# Shaping a minibinder against glutaredoxin

The target, a glutaredoxin from Pseudomonadota: MSNAAANDSNPSAVLYRMVMDEHVCPYGLKSKDLLEREGFAVDDNWLTTREETDAFKAKHGVETTPQTFIGGDRVGGYTDLREHFGKSVQSEDETTYQ

The starting minibinder, 80 residues long: GPAYYFADFELEEDFELFLREARDLVRRGFLSEESALRNLRDFARRALSLRSTREVRAVFEEVRERFGFPITFEELLAAA

The site centres on a nonpolar patch formed by the target's Val19, Val24, Pro26, Leu29 and Trp46, with charged residues around it. The binder's first helix lies across the patch and forms salt bridges to target Arg17, Lys30, Asp33 and Arg37. Its second helix meets the target loop running from Asp21 to Val24.

All structures and shifts in binding described here are computed predictions, untested by measurement. Each trial applies several swaps to the template, the best design so far.

## F6P+D8G+A80Q

What happens when three loop residues with no steady contacts are swapped? The modelled interaction stays about the same. The binder shifts, Pro6 grazes target Tyr27, and the Gly8 backbone hydrogen-bonds to target Lys30. New contacts need not bring a net gain, and the starting design remains the template.

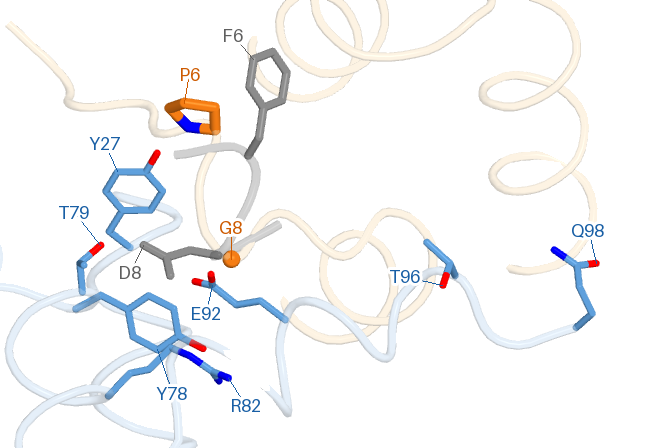
D8G and F6P near target Tyr27, Tyr78 and Arg82, with old side chains gray, new ones orange and target residues blue. Throughout, dashed lines are the polar contacts of just the one model drawn; some don't hold up in repeat predictions, and the text doesn't count them.

## Y5V+A7Q+R51T

Do these other loop swaps matter? They leave the modelled interaction essentially unchanged. None of the old residues has a steady contact, and Gln7 only brushes target Glu92. As the binder moves, Arg38 gains a salt bridge to target Asp21 while Glu13 loses its bridge to target Arg37, perhaps an even trade.

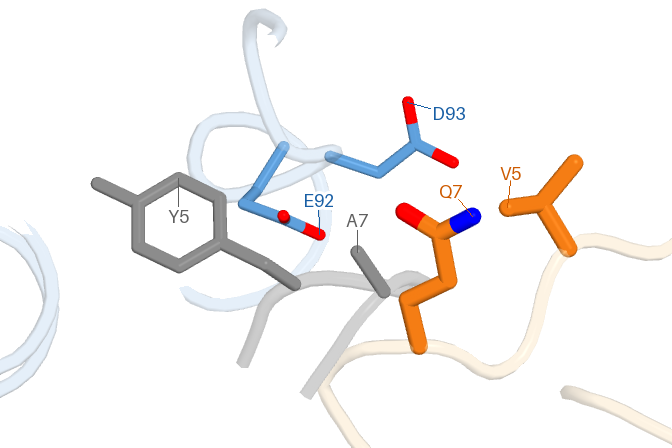
Y5V and A7Q near target Glu92 and Asp93, with the old binder overlaid on the new pose.

## D8Y+E10W+L31K

What do two aromatic rings and a lysine bring? The modelled interaction gets weaker, and the binder cannot be placed reliably. In the template, Glu10 hydrogen-bonds to target Gln90, and Leu31 rests against target Asp21 and Val24. Losing either contact could contribute.

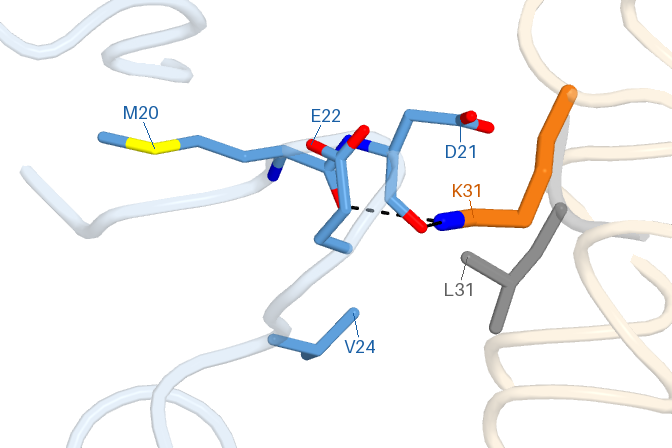
L31K beside target Met20, Asp21, Glu22 and Val24.

## D8G+A79R

How does glycine at position 8 fare alongside an arginine near the binder's end? The modelled interaction holds about level. The pose shifts, but neither position has a steady contact before or after, and the swaps are dropped.

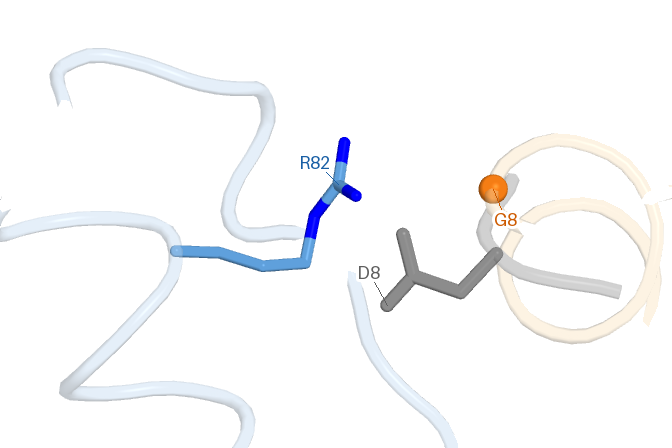
D8G near target Arg82, with the old binder overlaid on the new pose.

## E21R+N39F

What if one helix reverses a charge and the other gains a ring? The result is a weaker modelled interaction, with no dependable pose. Glu21 normally pairs with target Arg17, which would probably repel an arginine. Asn39 hydrogen-bonds to the backbone of target Val24, something a phenylalanine side chain cannot do.

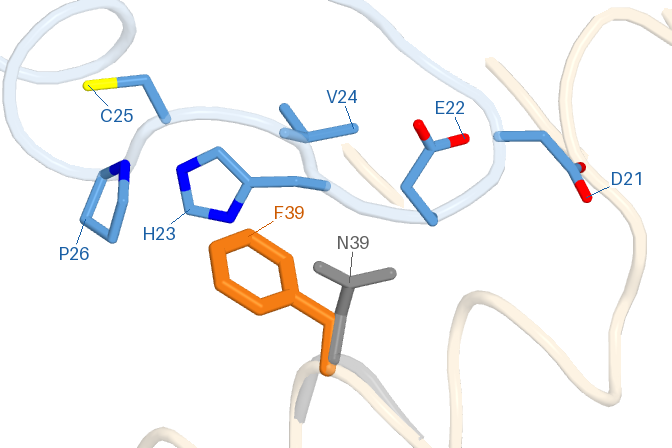
N39F beside target Asp21 through Pro26, with the variant overlaid on the earlier pose.

## P2A+D8G+E13Y+A22L

How do two loop swaps combine with two in the first helix? The modelled interaction gets much stronger, and this becomes the template.

Glu13 pairs with target Arg37 but sits close to the like-charged target Asp33. Tyr13 instead lies against that aspartate and hydrogen-bonds to it, plausibly relieving repulsion. Leu22 reaches target Val24, which alanine does not, and the Gly8 backbone bonds to target Lys30. Ala2 makes no contact, and the shifted pose takes Phe18 off target Leu29. Since earlier trials containing D8G show no gain, the helix swaps are likelier contributors, though neither is isolated.

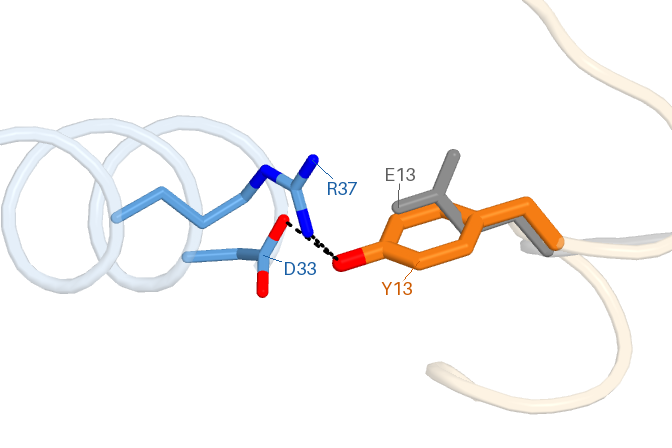
E13Y beside target Asp33 and Arg37, with the old binder overlaid on the new pose.

## E21Q+L25E+F43G+R46Q

What follows from two swaps in each helix? The modelled interaction weakens sharply, and no pose can be trusted. Leu25 normally covers target Val19, Val24 and Trp46, an unlikely home for glutamate's charge. Glycine removes the Phe43 ring from target Pro26, and Gln21 cannot form a salt bridge with target Arg17. Any of these could be costly.

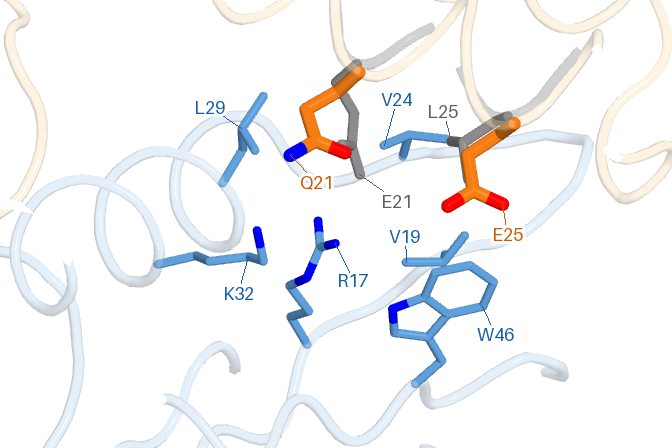
E21Q and L25E near target Arg17, Val19, Val24 and Trp46, with the variant overlaid on the earlier pose.

## A7S+F18L+L22N

How do serine, leucine and asparagine serve here? They make the modelled interaction much weaker. Phe18 sits on target Val24 and Pro26, whereas Leu18 meets target Leu29. Positions 22 and 25 also lose target Val24 as the binder moves, while position 7 still only skims the surface. Uncovering that valine is a plausible cause.

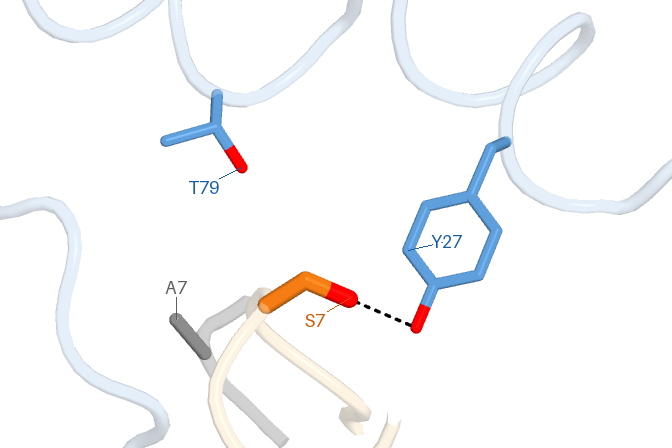
A7S near target Tyr27 and Thr79, with the old binder overlaid on the new pose.

## A7P+F18Y

What about proline in the loop and a hydroxyl on the ring at 18? The modelled interaction strengthens, and both swaps join the template.

Where Ala7 only brushes the target, Pro7 leans on target Arg82 and makes a backbone hydrogen bond to target Tyr78. Tyr18 keeps the ring's contacts and adds a hydrogen bond to the backbone of target Val24. Nearby, Phe6 settles against target Tyr27 and Lys30, and Tyr5 against target Ser91, suggesting that proline's stiffness organizes the loop.

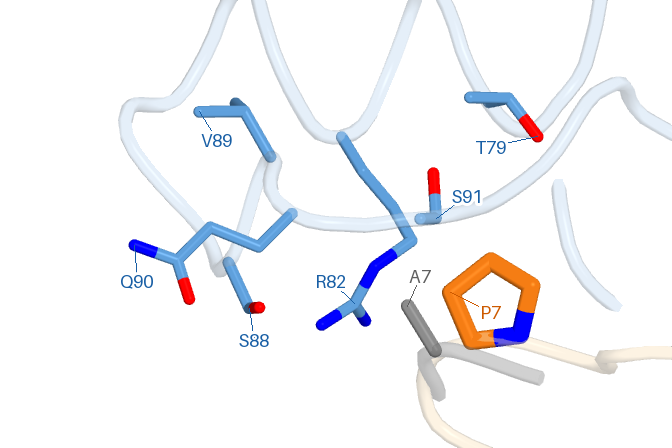
A7P among target Thr79, Arg82 and Ser88 through Ser91.

## F6W+L22H

What does a larger ring at 6 do together with histidine at 22? The modelled interaction becomes far weaker. Phe6 nestles among target Tyr27, Lys30 and Tyr78, but Trp6 merely grazes the first of these. The pose shifts and Pro7 loses target Tyr78 and Arg82, while His22 still meets target Val24. Tryptophan may be too bulky for this spot.

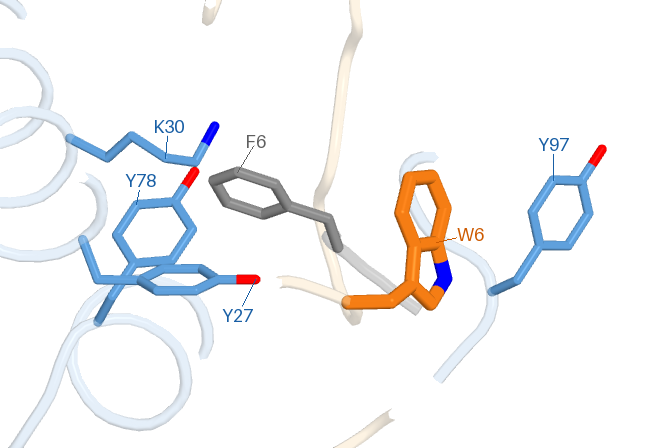
F6W near target Tyr27, Lys30, Tyr78 and Tyr97.

## F6Y+L17A+S35D+N39T

And tyrosine at 6, with three helix swaps? A much weaker modelled interaction results, with no reliable placement. Alanine shortens the side chain that covers target Leu29 and Asp33, and Asp35 would put a like charge beside target Asp21. Threonine may also miss Asn39's hydrogen bonds to the backbone of target Asp21 and Val24.

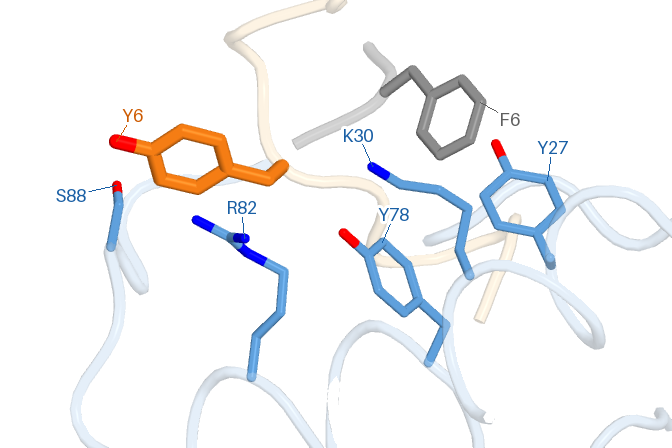
F6Y near target Tyr27, Lys30 and Tyr78, with the variant overlaid on the earlier pose.

## Y18Q+R38M+R46G

What comes of replacing a tyrosine and two arginines? The modelled interaction weakens greatly. Gln18 only skims target Pro26 and Leu29, giving up tyrosine's packing and hydrogen bond at target Val24. Both arginines are marginal contacts in the template, and Met38 gains a contact with target Glu22, so the lost ring is the leading suspect.

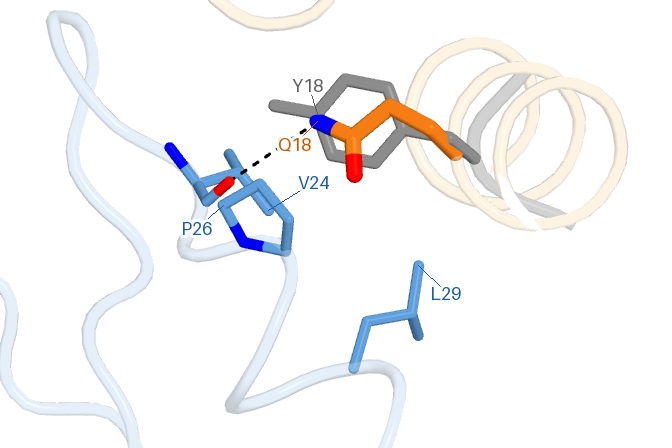
Y18Q beside target Val24, Pro26 and Leu29.

## L11P+F30H+S35A

How do proline, histidine and alanine do at these scattered positions? The modelled interaction gets stronger, and all three enter the template.

Their own contacts do not explain it: position 11 stays off the target, 30 stays on target Trp46, and 35 on target Asp21. Elsewhere, Tyr5 and Pro7 gain contact with target Val89, and Arg51 forms a salt bridge to target Asp93, so the effect may be indirect.

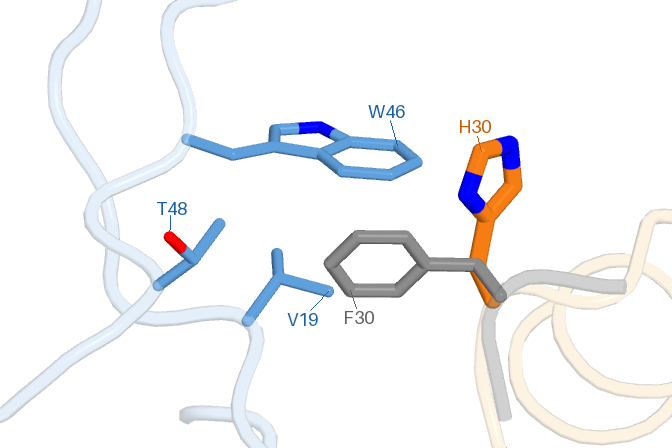
F30H near target Val19, Trp46 and Thr48.

## A2K+F6W+L31K

What happens with tryptophan at 6 and two added lysines? The modelled interaction is much weaker. Trp6 hydrogen-bonds to target Tyr27 but leaves target Lys30 and Tyr78. Lys31 trades leucine's contact with target Val24 for bonds to the backbone of target Met20 and Asp21. The binder shifts and Tyr5 loses target Val89, so the new hydrogen bonds apparently fail to repay the lost packing.

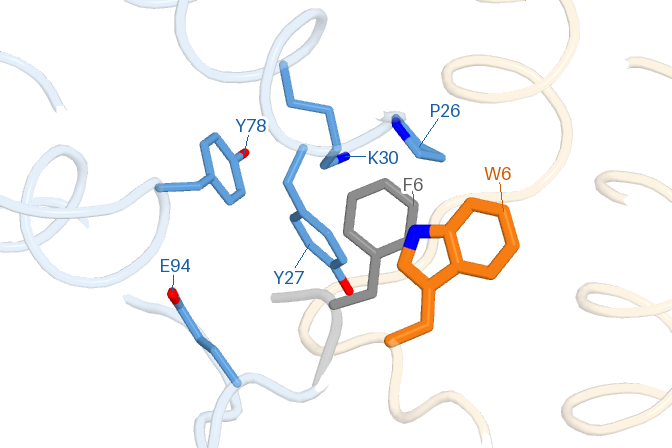
F6W near target Pro26, Tyr27, Lys30 and Tyr78.

## G8L+L17V+Y18F

How does the template respond to three swaps to nonpolar residues? Its modelled interaction weakens substantially. Leu8 keeps the backbone bond to target Lys30 and reaches target Tyr78, Arg82 and Val89, but Tyr5 loses target Val89 and Gln90, perhaps crowded out. Val17 retains leucine's partners, while Phe18 lacks the hydroxyl that bonds to target Val24.

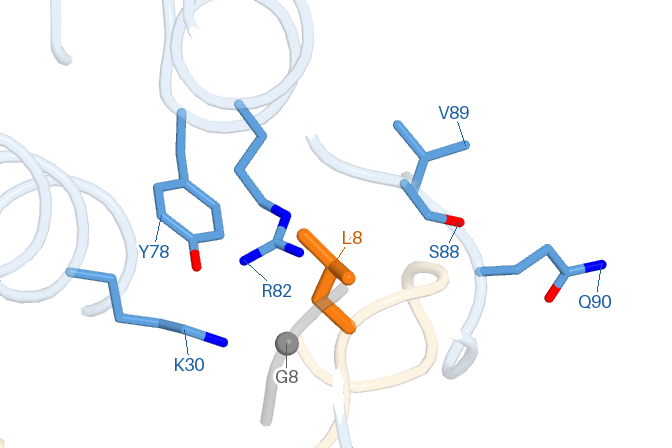
G8L among target Lys30, Tyr78, Arg82 and Val89.

## A2F+E21A+A35Y+S49G

What if two side chains grow and two shrink? The modelled interaction turns much weaker. Ala21 still touches target Leu29 but loses the salt bridge to target Arg17, a likely cost. Tyr35 extends to target Glu22, and neither Phe2 nor Gly49 makes steady contact. Farther off, Tyr5 again lets go of target Val89 and Gln90.

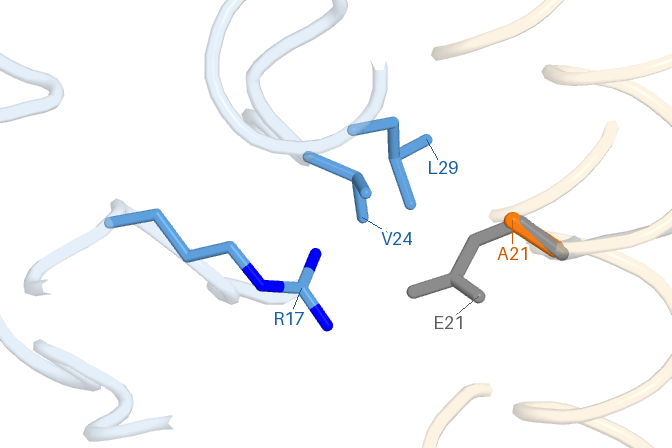
E21A near target Arg17, Val24 and Leu29.

## L17R+Y18V+S32Y+F43V

What do arginine, tyrosine and two valines bring? A far weaker modelled interaction, with no trustworthy pose. The template's Tyr18 and Phe43 both rest on target Pro26, and valines probably fall short of it. Arg17 might pair with target Asp33, but would also bring charge toward target Leu29.

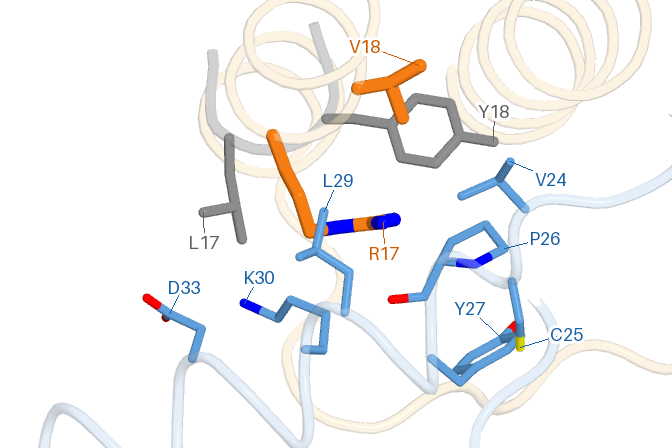
L17R and Y18V near target Val24, Pro26, Leu29 and Asp33, with the variant overlaid on the earlier pose.

## Y5F+F6P+L50Y

How does proline at 6 fare now, with new rings at 5 and 50? The modelled interaction weakens. None of the new residues makes steady contact, so Tyr5's bonds to the backbone of target Val89 and Gln90 vanish along with Phe6's packing. Pro7 also leaves target Tyr78 and Arg82. The first trial tolerates F6P, probably because the starting Phe6 has no contacts to lose.

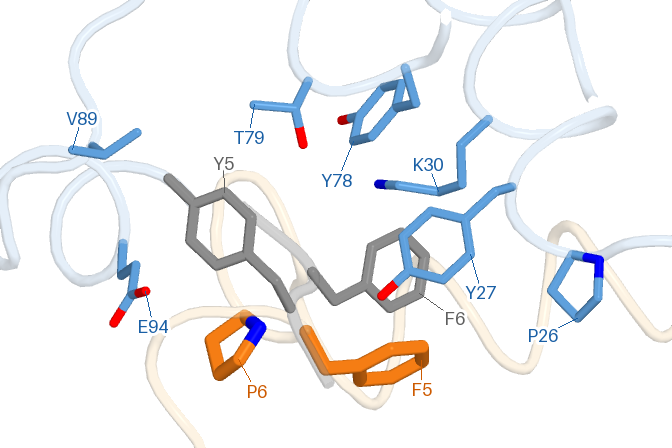
Y5F and F6P near target Tyr27, Lys30, Tyr78 and Val89.

## E21A+A35V

What does alanine at 21 do when paired only with valine at 35? The modelled interaction gets much weaker. Val35 stays on target Asp21, but the salt bridge to target Arg17 disappears, the pose shifts, and Tyr5 slips from target Val89 and Gln90. Both E21A trials also enlarge position 35, so lost charge and added bulk cannot be separated.

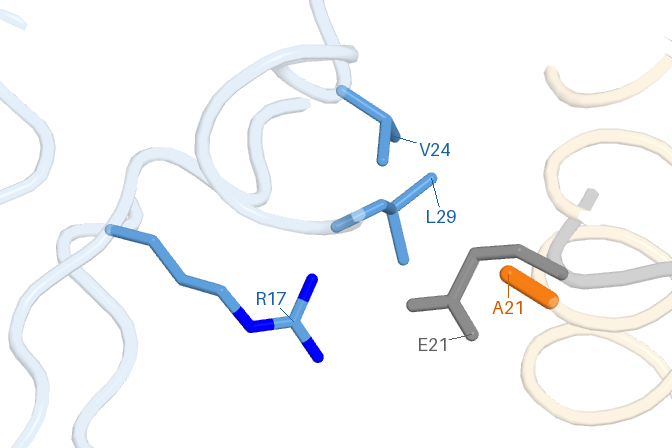
E21A beside target Arg17, Val24 and Leu29.

## What this target wants

The best design carries P2A+D8G+E13Y+A22L, A7P+F18Y and L11P+F30H+S35A, and its modelled interaction is much stronger than that of the starting design.

Its sequence: GAAYYFPGFEPEYDFELYLRELRDLVRRGHLSEEAALRNLRDFARRALSLRSTREVRAVFEEVRERFGFPITFEELLAAA

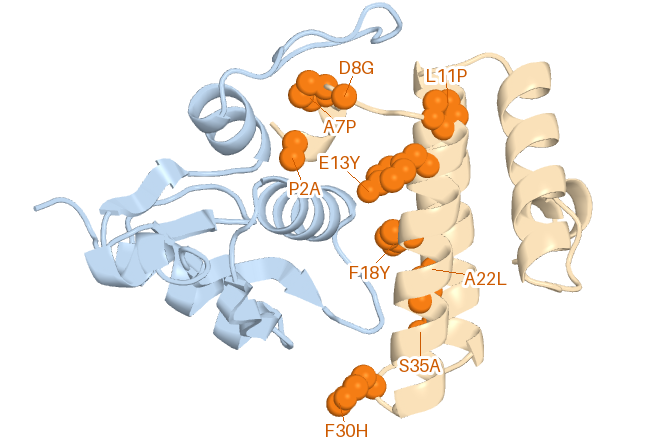
The final complex, with the target pale blue, the binder pale orange and side chains that differ from the start as orange spheres.

The predictions favor nonpolar cover over the central patch: leucines at binder positions 22, 25 and 31 around target Val24, Leu17 on target Leu29, and the rings of Tyr18 and Phe43 on target Pro26. Around it they favor matched polar groups: Glu21 for target Arg17, Asp14 for target Lys30, a neutral Tyr13 beside target Asp33, and Tyr18 and Asn39 bonding to the target's backbone. They also favor a loop of Tyr5, Phe6, Pro7 and Gly8 seated against target Tyr27, Lys30, Tyr78, Arg82 and Val89.

Predicted binding suffers in designs with tryptophan at binder position 6, no ring at 18 or 43, no acid at 21, a charge at 17, 25 or 31, or a larger residue at 35. Because every trial combines swaps, these are inferred preferences rather than isolated effects.